Substitutions in an antibody Fv designed against a PanM family protein

The target is a PanM family protein from Alloalcanivorax, with the sequence: MPITVEFHPSRPELAQTFAQVLRDDPDYAAELELTLQEGAANGGEIAAAHFNGRPVGVAVLHGDNLAWMVIHPATRGRGVGRDFLRGIEAKLGHGVTLPGKCRRG

The starting Fv, numbered sequentially along each of VH and VL, is: VH: EVQLQQSGAELVRAGSSVKMSCKASGYTFTRYFMNWVKQRPGQGLEWIGYIDPDDGETKYNEKFKGKTTLTVDKSSSTAYMQLRSLTSEDSAVYFCARVNKFDPNGVFRYWGQGTTLTVSS VL: DISMTQGTSSLSARLGDRVTISCRASQDISNNLNWYQQKPDGTVSLLIYYSKILRSGVPSRFSGSGSGTDYSLTISTLEQEDIATYFCQQGYSGSATFGGGTKLEIK

A model of the two together, with the target as the first chain:
Amino acid sequence: MPITVEFHPSRPELAQTFAQVLRDDPDYAAELELTLQEGAANGGEIAAAHFNGRPVGVAVLHGDNLAWMVIHPATRGRGVGRDFLRGIEAKLGHGVTLPGKCRRG
Amino acid sequence: EVQLQQSGAELVRAGSSVKMSCKASGYTFTRYFMNWVKQRPGQGLEWIGYIDPDDGETKYNEKFKGKTTLTVDKSSSTAYMQLRSLTSEDSAVYFCARVNKFDPNGVFRYWGQGTTLTVSS
Amino acid sequence: DISMTQGTSSLSARLGDRVTISCRASQDISNNLNWYQQKPDGTVSLLIYYSKILRSGVPSRFSGSGSGTDYSLTISTLEQEDIATYFCQQGYSGSATFGGGTKLEIK
């Protein structure tokens, strides 16, 4: 699925932008609000995926670690998560540590 | 409001087992990992392991493998930790702490109040 | 294994002082460093994560700094309620490890 990936400064108003992405995930919607609030004070960023200008994914990174990622319910099972991850890594110019891979210490 | 309510203090004999609980409220129990942390008197904090409440998958600090069993009861939103073959080295305060599944050991955002275990000879 | 060393186990300061607590990792942890406060009653709470990000509700007199292996927690103006033990913790490896703690007391 051809998506575009961009990083955005953490701003509280972005919570509404991803409301449809998180519509089935109220606990992660609450986590995004906290992340945007806490990140705004500290220069934080979030990653977004769009398909045809519509938000289809949101992710939070701390440095090289992918803290979490959620894919729009209507696009799950279509490879959006993998394409989003590839897009994040392309923007960074290097790989990221995945949540499951954070345990390879 | 996220809350983790731990069971009361335990006084047990050496050689026995104990099972303590951590009851979660204010969030969807199955969406987050539950971690456990040990603190001996006057000492620092040690990570014990975590459990995924959704499927029961566990991961343990190697030091605690064989000593510790982590379980959950989804219907009561309660995590359990069992310690076996107790010795005086197991006397400590034990905490549960909630962590995001994408970063199960990264950030211990919410903590229980702790359960004090005293192991007598 | 990544060990975490806090340079002092106990620190005395006066109310109103600027207080800095240090933490060193045995290897580069790329800002995966968190700070926790344990009050005298034993309750533990997150203060700062990812080296610098304040948890919501934590007073702005708290700040974190550092990178690589060397990190610090600063209290700009010490208040009575800040009397506690402070722990750093790395979240970089598959096994979380904590520093030994720094107990902050009033002079």

All structures and effects are computed, not measured, with each effect judged by comparing predicted interfaces.

The first round combines VH p.Pro104Ile and p.Asn105Leu, and is predicted to be severely damaging. In the starting design, which serves as the baseline, these CDR-H3 residues contribute little directly: VH Pro104 grazes target Pro99, and VH Asn105 makes no lasting contact. The variant cannot be placed reliably on the target. Lost contacts hardly explain this, although removing proline may loosen the loop.

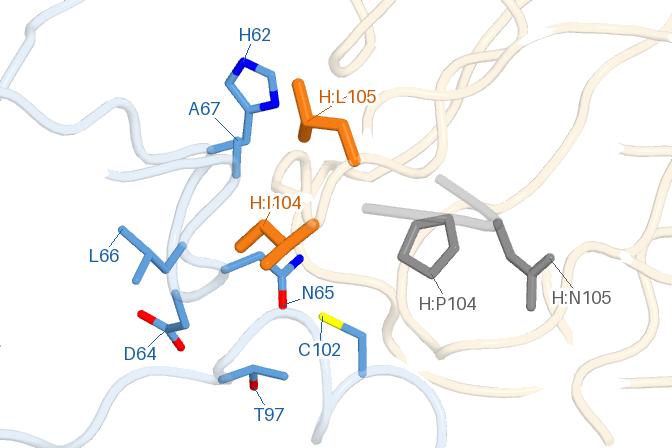
VH p.Pro104Ile and p.Asn105Leu overlaid on the baseline pose near target His62, Asn65 and Ala67, with old side chains gray, new ones orange and target residues blue. Each close-up shows one of several predicted models, with close polar atoms joined by dashes; the description keeps to bonds found in a majority of the models.

Pairing VH p.Pro104Asp with p.Arg109His gives a design that ranks far lower, with no dependable binding mode. VH Arg109, in CDR-H3, forms a salt bridge with target Glu38, which a shorter and mostly neutral histidine is unlikely to reproduce. The loop also loses its proline, so either substitution could be responsible.

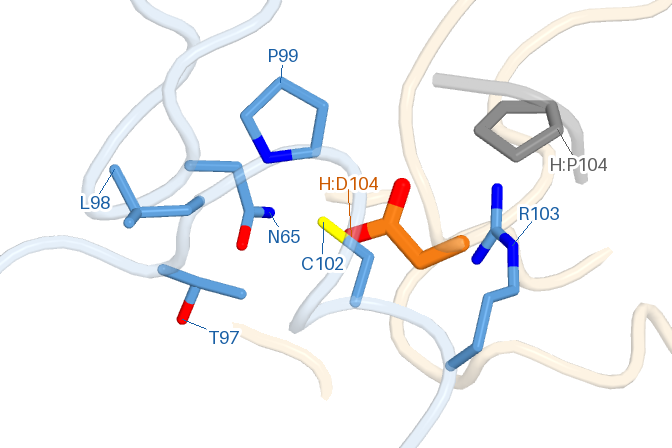
VH p.Pro104Asp superimposed on the baseline pose, near target Asn65, Pro99 and Arg103.

VH p.Thr28Asn with p.Arg109Lys is predicted to be strongly damaging, and the complex is unresolved. In the baseline, VH Thr28 of CDR-H1 hydrogen bonds to target Asp27. Lysine preserves the charge facing target Glu38 but lacks arginine's reach and forked hydrogen-bonding group. Charge alone may be insufficient, though the threonine substitution confounds that reading.

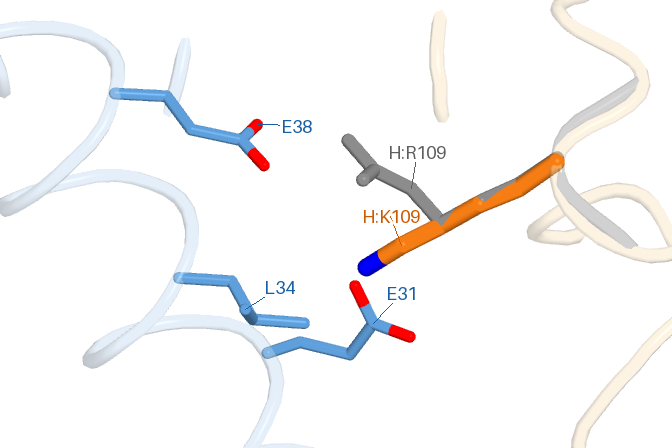
VH p.Arg109Lys placed on the baseline pose beside target Glu31, Leu34 and Glu38.

The next round, VH p.Asn100Asp with p.Pro104Val, ranks far below the baseline and yields no credible complex. VH Asn100 lies at the edge of contact with target Glu31, so aspartate could introduce repulsion. Every replacement of VH Pro104 has accompanied a steep fall, suggesting a role in shaping CDR-H3, but none is tested alone.

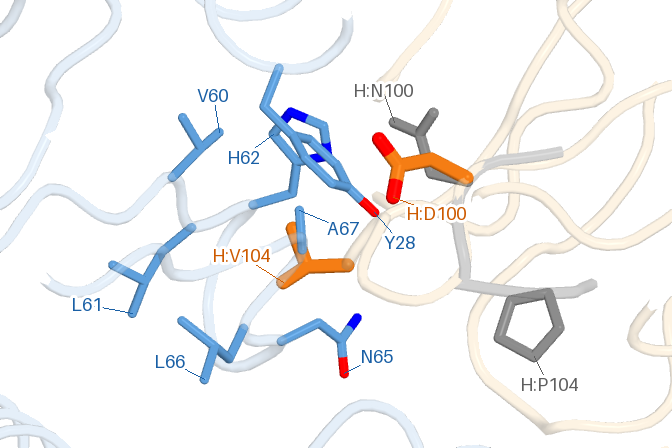
VH p.Asn100Asp and p.Pro104Val overlaid on the baseline pose, with target Tyr28, His62 and Asn65.

Together, VH p.Asn100Thr and p.Lys101Pro are predicted to be advantageous. The original residues only skim target Glu31 and Pro99, respectively. In the variant the Fv repositions, and VH Thr100 has no consistent contact, but VH Pro101 nestles against target Tyr28, Glu31 and Trp68. VH Asp52 also gains a salt bridge to target Arg103. A compact, nonpolar ring plausibly suits this aromatic patch while stiffening the loop, although the two effects are not separated. Both substitutions enter the baseline.

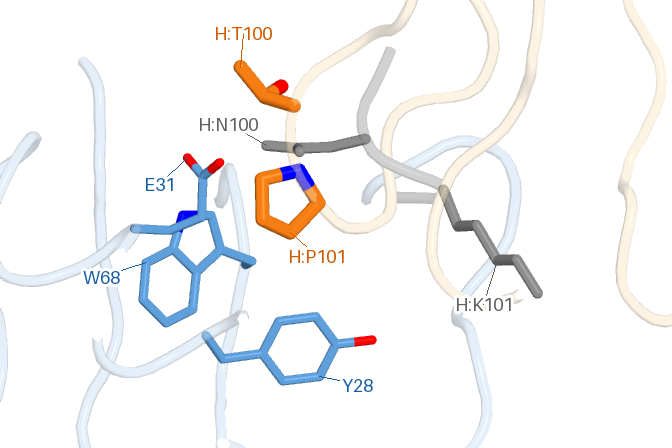
VH p.Asn100Thr and p.Lys101Pro near target Tyr28, Glu31 and Trp68, with the earlier binder superimposed on the new pose.

With VH p.Arg109Ile and VL p.Ser30Asn, the design ranks much lower and has no trustworthy placement. VL Ser30, in CDR-L1, only brushes target Asn65, whereas VH Arg109 supplies the salt bridge to target Glu38. Isoleucine cannot pair with a carboxylate, making it the likelier cause, in keeping with the histidine and lysine variants.

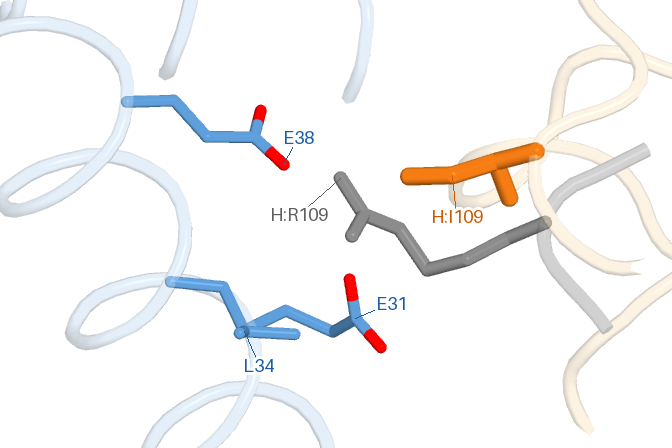
VH p.Arg109Ile with target Glu31, Leu34 and Glu38.

In CDR-L2, VL p.Leu54Val and p.Ser56Gly are predicted to be tolerated, leaving the baseline unchanged. Valine, like leucine, stays peripheral to target Glu38 and Asn42. Glycine gives up the serine's side-chain hydrogen bond and packing with target Glu38 but retains the backbone hydrogen bond, which may be the interaction that matters.

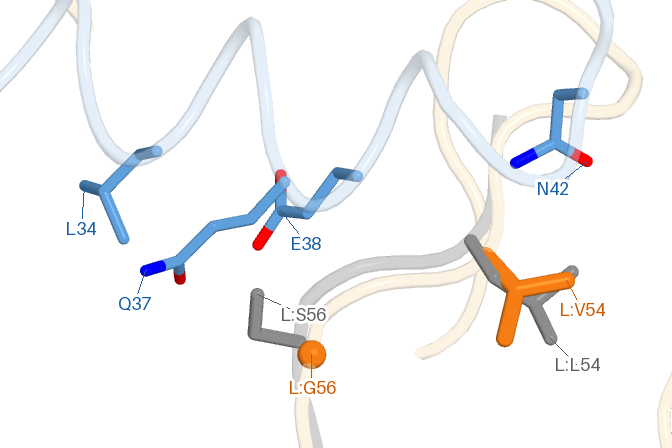
VL p.Leu54Val and p.Ser56Gly beside target Gln37, Glu38 and Asn42.

VH p.Phe102Leu with VL p.Arg55Lys ranks about level with the baseline and is not retained. VH Phe102, in CDR-H3, rests against target Tyr28, Trp68, Pro99 and Arg103, of which leucine keeps only Arg103. VH Arg31 loses its packing with target Tyr28, while VH Asp52 gains packing with target Lys101. Either basic residue at VL 55 makes only marginal contact with target Glu38. The aromatic ring thus appears dispensable here.

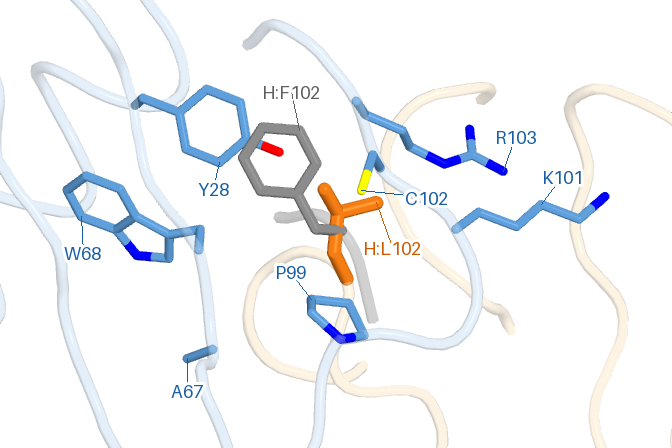
VH p.Phe102Leu among target Tyr28, Trp68, Pro99 and Arg103.

Combining VH p.Phe102Tyr and VL p.Tyr50Asp is predicted to be highly damaging, leaving the binding mode uncertain. The former adds a hydroxyl to a ring in largely nonpolar surroundings. The latter replaces a CDR-L2 ring lying against target His62 with a negative charge, near target Asp64. Either an unsatisfied hydroxyl or charge repulsion could account for the fall.

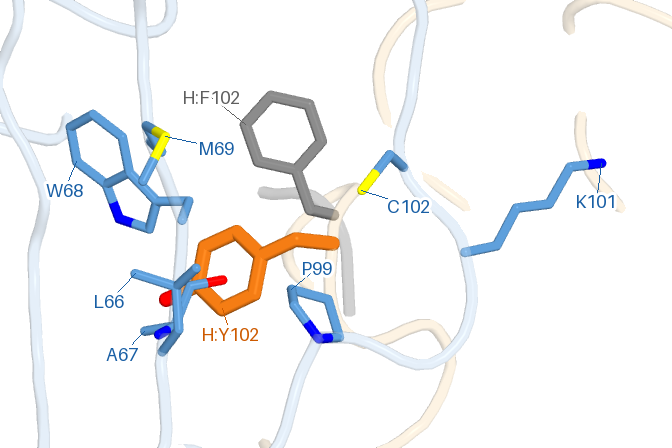
VH p.Phe102Tyr overlaid on the baseline pose near target Trp68, Met69 and Pro99.

The rank is essentially unchanged by VH p.Phe33Gln with VL p.Ser56Tyr, and neither is kept. VH Phe33, in CDR-H1, leans on target Lys101 and Arg103, which glutamine scarcely reaches as the Fv adjusts its position. VL Tyr56 loses the side-chain hydrogen bond to target Glu38 but preserves the packing and backbone bond, again suggesting that this position accepts varied side chains.

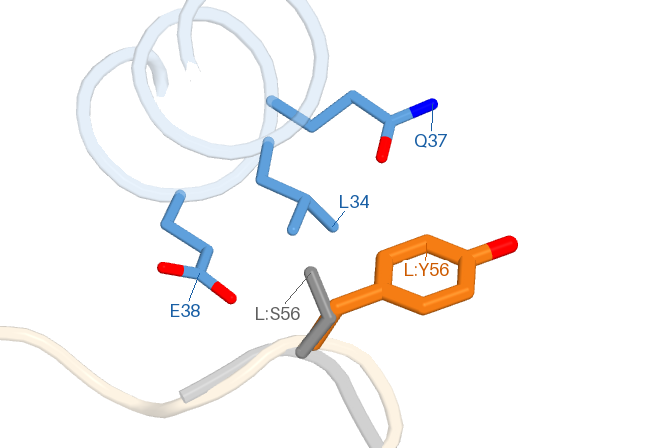
VL p.Ser56Tyr with target Leu34, Gln37 and Glu38.

A round of VH p.Arg31Leu and VL p.Tyr49Phe ranks far lower, without a reliable complex. VH Arg31, in CDR-H1, forms a salt bridge with target Asp25 and lies against target Tyr28. The framework residue VL Tyr49 contacts target Glu38 and His62, and hydrogen bonds to that glutamate. Each substitution removes a polar group facing an acid, and their costs cannot be separated.

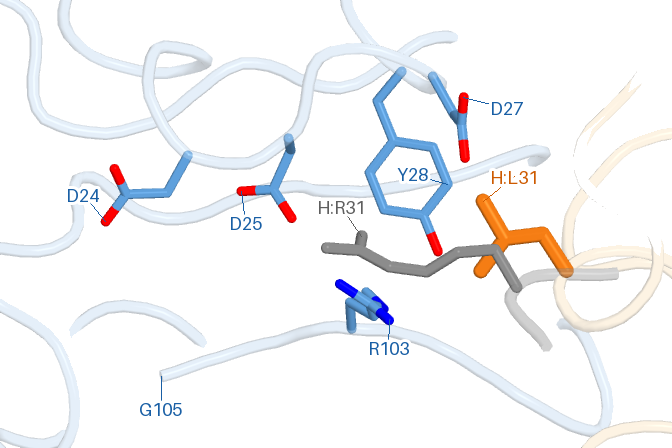
VH p.Arg31Leu near target Asp25, Asp27 and Tyr28.

VH p.Arg31Lys with VL p.Tyr50Ser is predicted to be strongly advantageous. VL Ser50 exchanges the ring's contact with target His62 for a hydrogen bond to the backbone of target Gly63. VH Thr100 and Val107 now press against target His62, and VH Asp103 hydrogen bonds to it, suggesting that the smaller serine makes room for CDR-H3.

VH Lys31 looks less helpful, since it lacks arginine's contacts with target Asp25 and Tyr28 and sits near the like charge of target Arg103. The salt bridge from VH Asp52 to target Arg103 also disappears, as does a hydrogen bond from VL Asn32 to target Asn65. The contacts point toward the serine without isolating it, and both substitutions join the baseline.

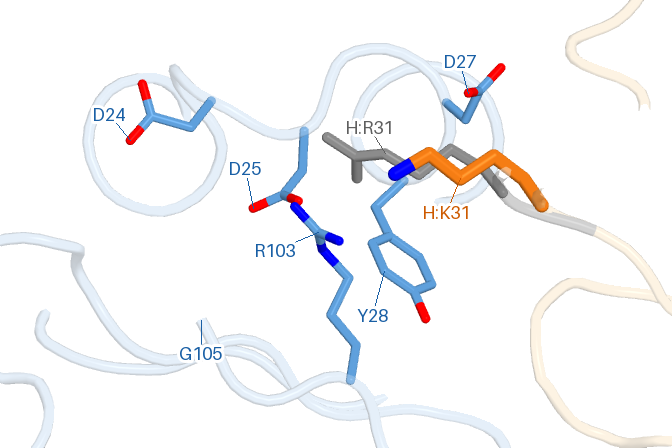
VH p.Arg31Lys with target Asp25, Tyr28 and Arg103.

Introducing VL p.Ser30Asp and p.Asn32Asp into CDR-L1 ranks the design far lower. VL Ser30 shares a main-chain hydrogen bond with target Asp64, whereas aspartate only grazes target Asn65. VL 32 loses its light contact with target residues 62 to 65. The Fv moves, separating VL Tyr49 from target His62 and breaking the backbone bond from VL Leu54 to target Asn42. Repulsion by target Asp64 is a plausible cause.

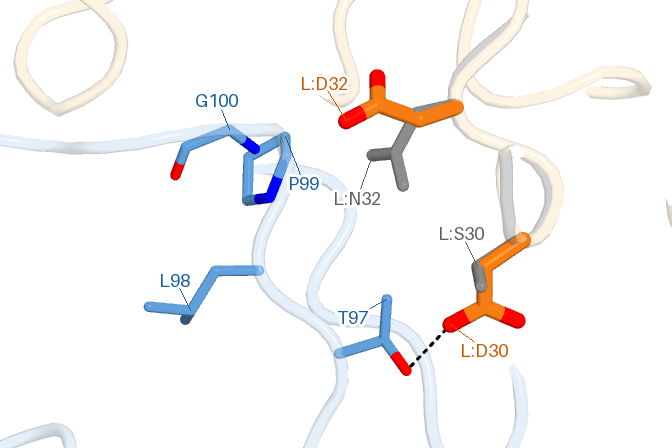
VL p.Ser30Asp and p.Asn32Asp with target Thr97, Pro99 and Gly100, the earlier binder superimposed on the new pose.

VL p.Lys52Leu with p.Leu54Lys is predicted to be damaging. VL 52 stays at the fringe of target Asn42 and loses its slight contact with target Gly43, while VL Lys54 replaces the backbone bond to target Asn42 with a side-chain bond. As the Fv resettles, VH Arg109 gains a salt bridge to target Glu31, but VH Asp103 loses its hydrogen bond to target His62. That loss may outweigh the gain.

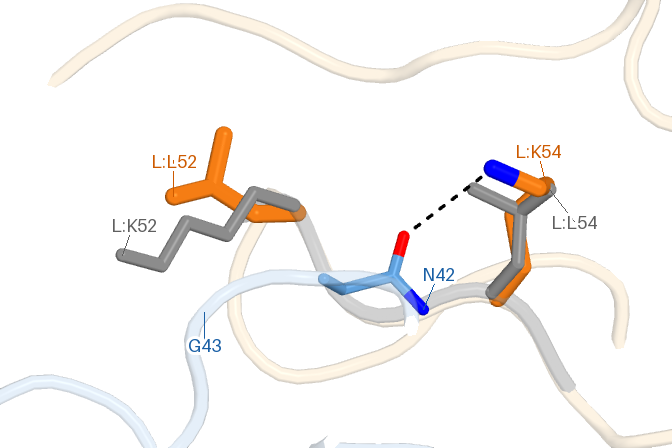
VL p.Lys52Leu and p.Leu54Lys beside target Asn42 and Gly43.

For VL p.Leu54Gln with p.Ser56Thr, the prediction is that the pair is tolerated, and the baseline stands. Threonine keeps a hydroxyl and reproduces all of serine's interactions with target Glu38. Glutamine loses the backbone bond to target Asn42, so losing that bond probably does not by itself explain the preceding declines.

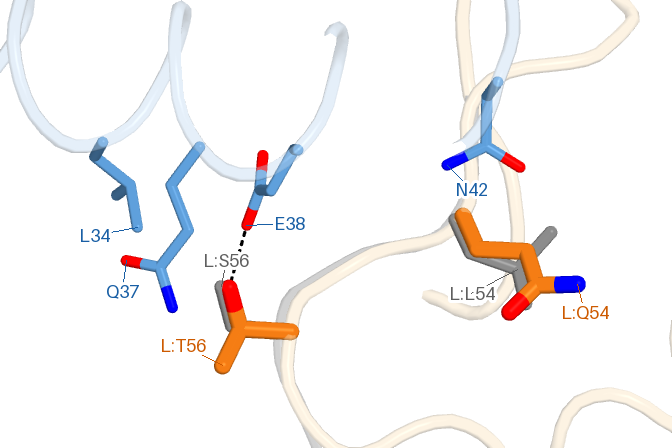
VL p.Leu54Gln and p.Ser56Thr near target Glu38 and Asn42.

VH p.Phe102Trp with VL p.Asn32Asp ranks much lower, and no convincing complex emerges. VH Phe102 now contacts target Tyr28 and Arg103, where tryptophan may be too bulky, consistent with the leucine and tyrosine rounds. However, VL p.Asn32Asp again places an acid near target Asp64 and could explain the result alone.

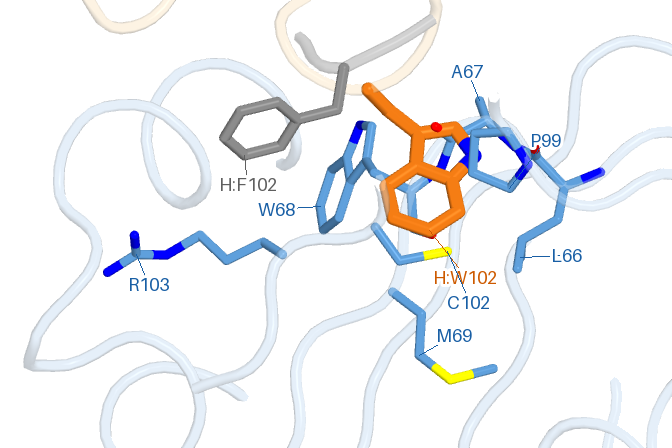
VH p.Phe102Trp overlaid on the baseline pose near target Trp68, Pro99 and Arg103.

The combination of VH p.Pro101Ser and p.Val107Ile is predicted to be severely damaging. Serine retains only faint contact with target Tyr28 and Trp68, where proline fitted closely, while isoleucine still meets target His62. The Fv is displaced, parting VH Thr100 from target His62, VH Phe102 from target Arg103 and VL Ser30 from target Asp64. This supports a role for the proline, although the larger isoleucine may also crowd the loop.

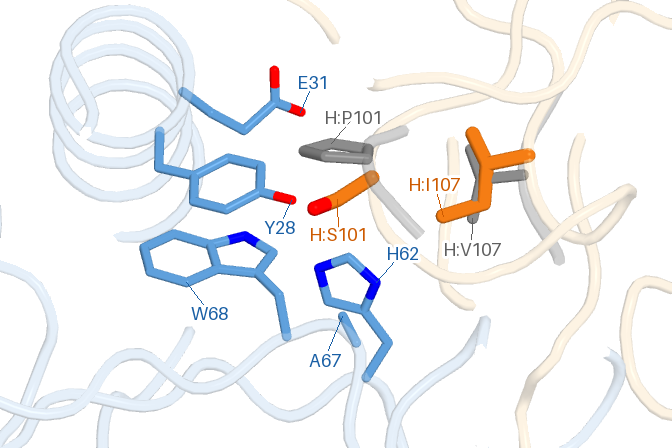
VH p.Pro101Ser and p.Val107Ile with target Tyr28, Glu31, His62 and Trp68.

The best design carries VH p.Arg31Lys, p.Asn100Thr and p.Lys101Pro with VL p.Tyr50Ser. It ranks far higher than the start and has a confidently predicted interface, and its sequence is: VH: EVQLQQSGAELVRAGSSVKMSCKASGYTFTKYFMNWVKQRPGQGLEWIGYIDPDDGETKYNEKFKGKTTLTVDKSSSTAYMQLRSLTSEDSAVYFCARVTPFDPNGVFRYWGQGTTLTVSS VL: DISMTQGTSSLSARLGDRVTISCRASQDISNNLNWYQQKPDGTVSLLIYSSKILRSGVPSRFSGSGSGTDYSLTISTLEQEDIATYFCQQGYSGSATFGGGTKLEIK

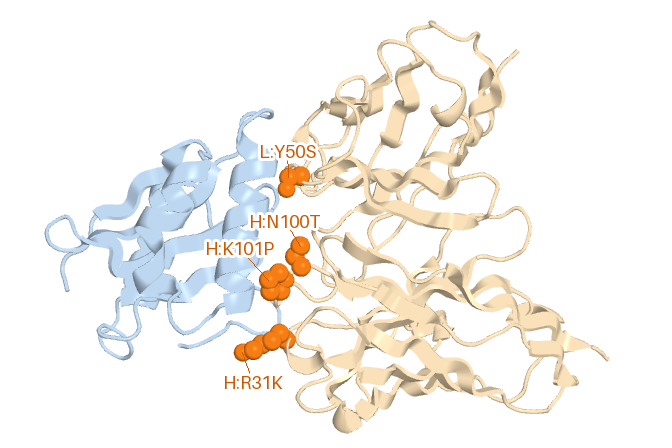
The final complex, with the target pale blue, the binder pale orange and side chains differing from the start as orange spheres.

The predictions favor a binder that meets the target's acidic helical residues with basic and hydrogen-bonding groups. Target Glu38 pairs with VH Arg109, the VL Tyr49 hydroxyl and the VL 56 backbone, target Glu31 with VH Arg98 and Tyr32, and target Asp27 with VH Thr28. Acids suit target Lys101, which is engaged by VH Asp52, Asp55 and Glu57.

Between these charged regions, compact side chains appear preferred: proline at VH 101 against target Tyr28 and Trp68, phenylalanine or leucine at VH 102, and serine at VL 50, leaving target His62 accessible to CDR-H3. VL 56 accepts considerable variation. With the caveat that every substitution is tested in a pair, the predictions argue against replacing VH Arg109, Pro101 or Pro104, enlarging VH Phe102, or placing acids in VL near target Asp64.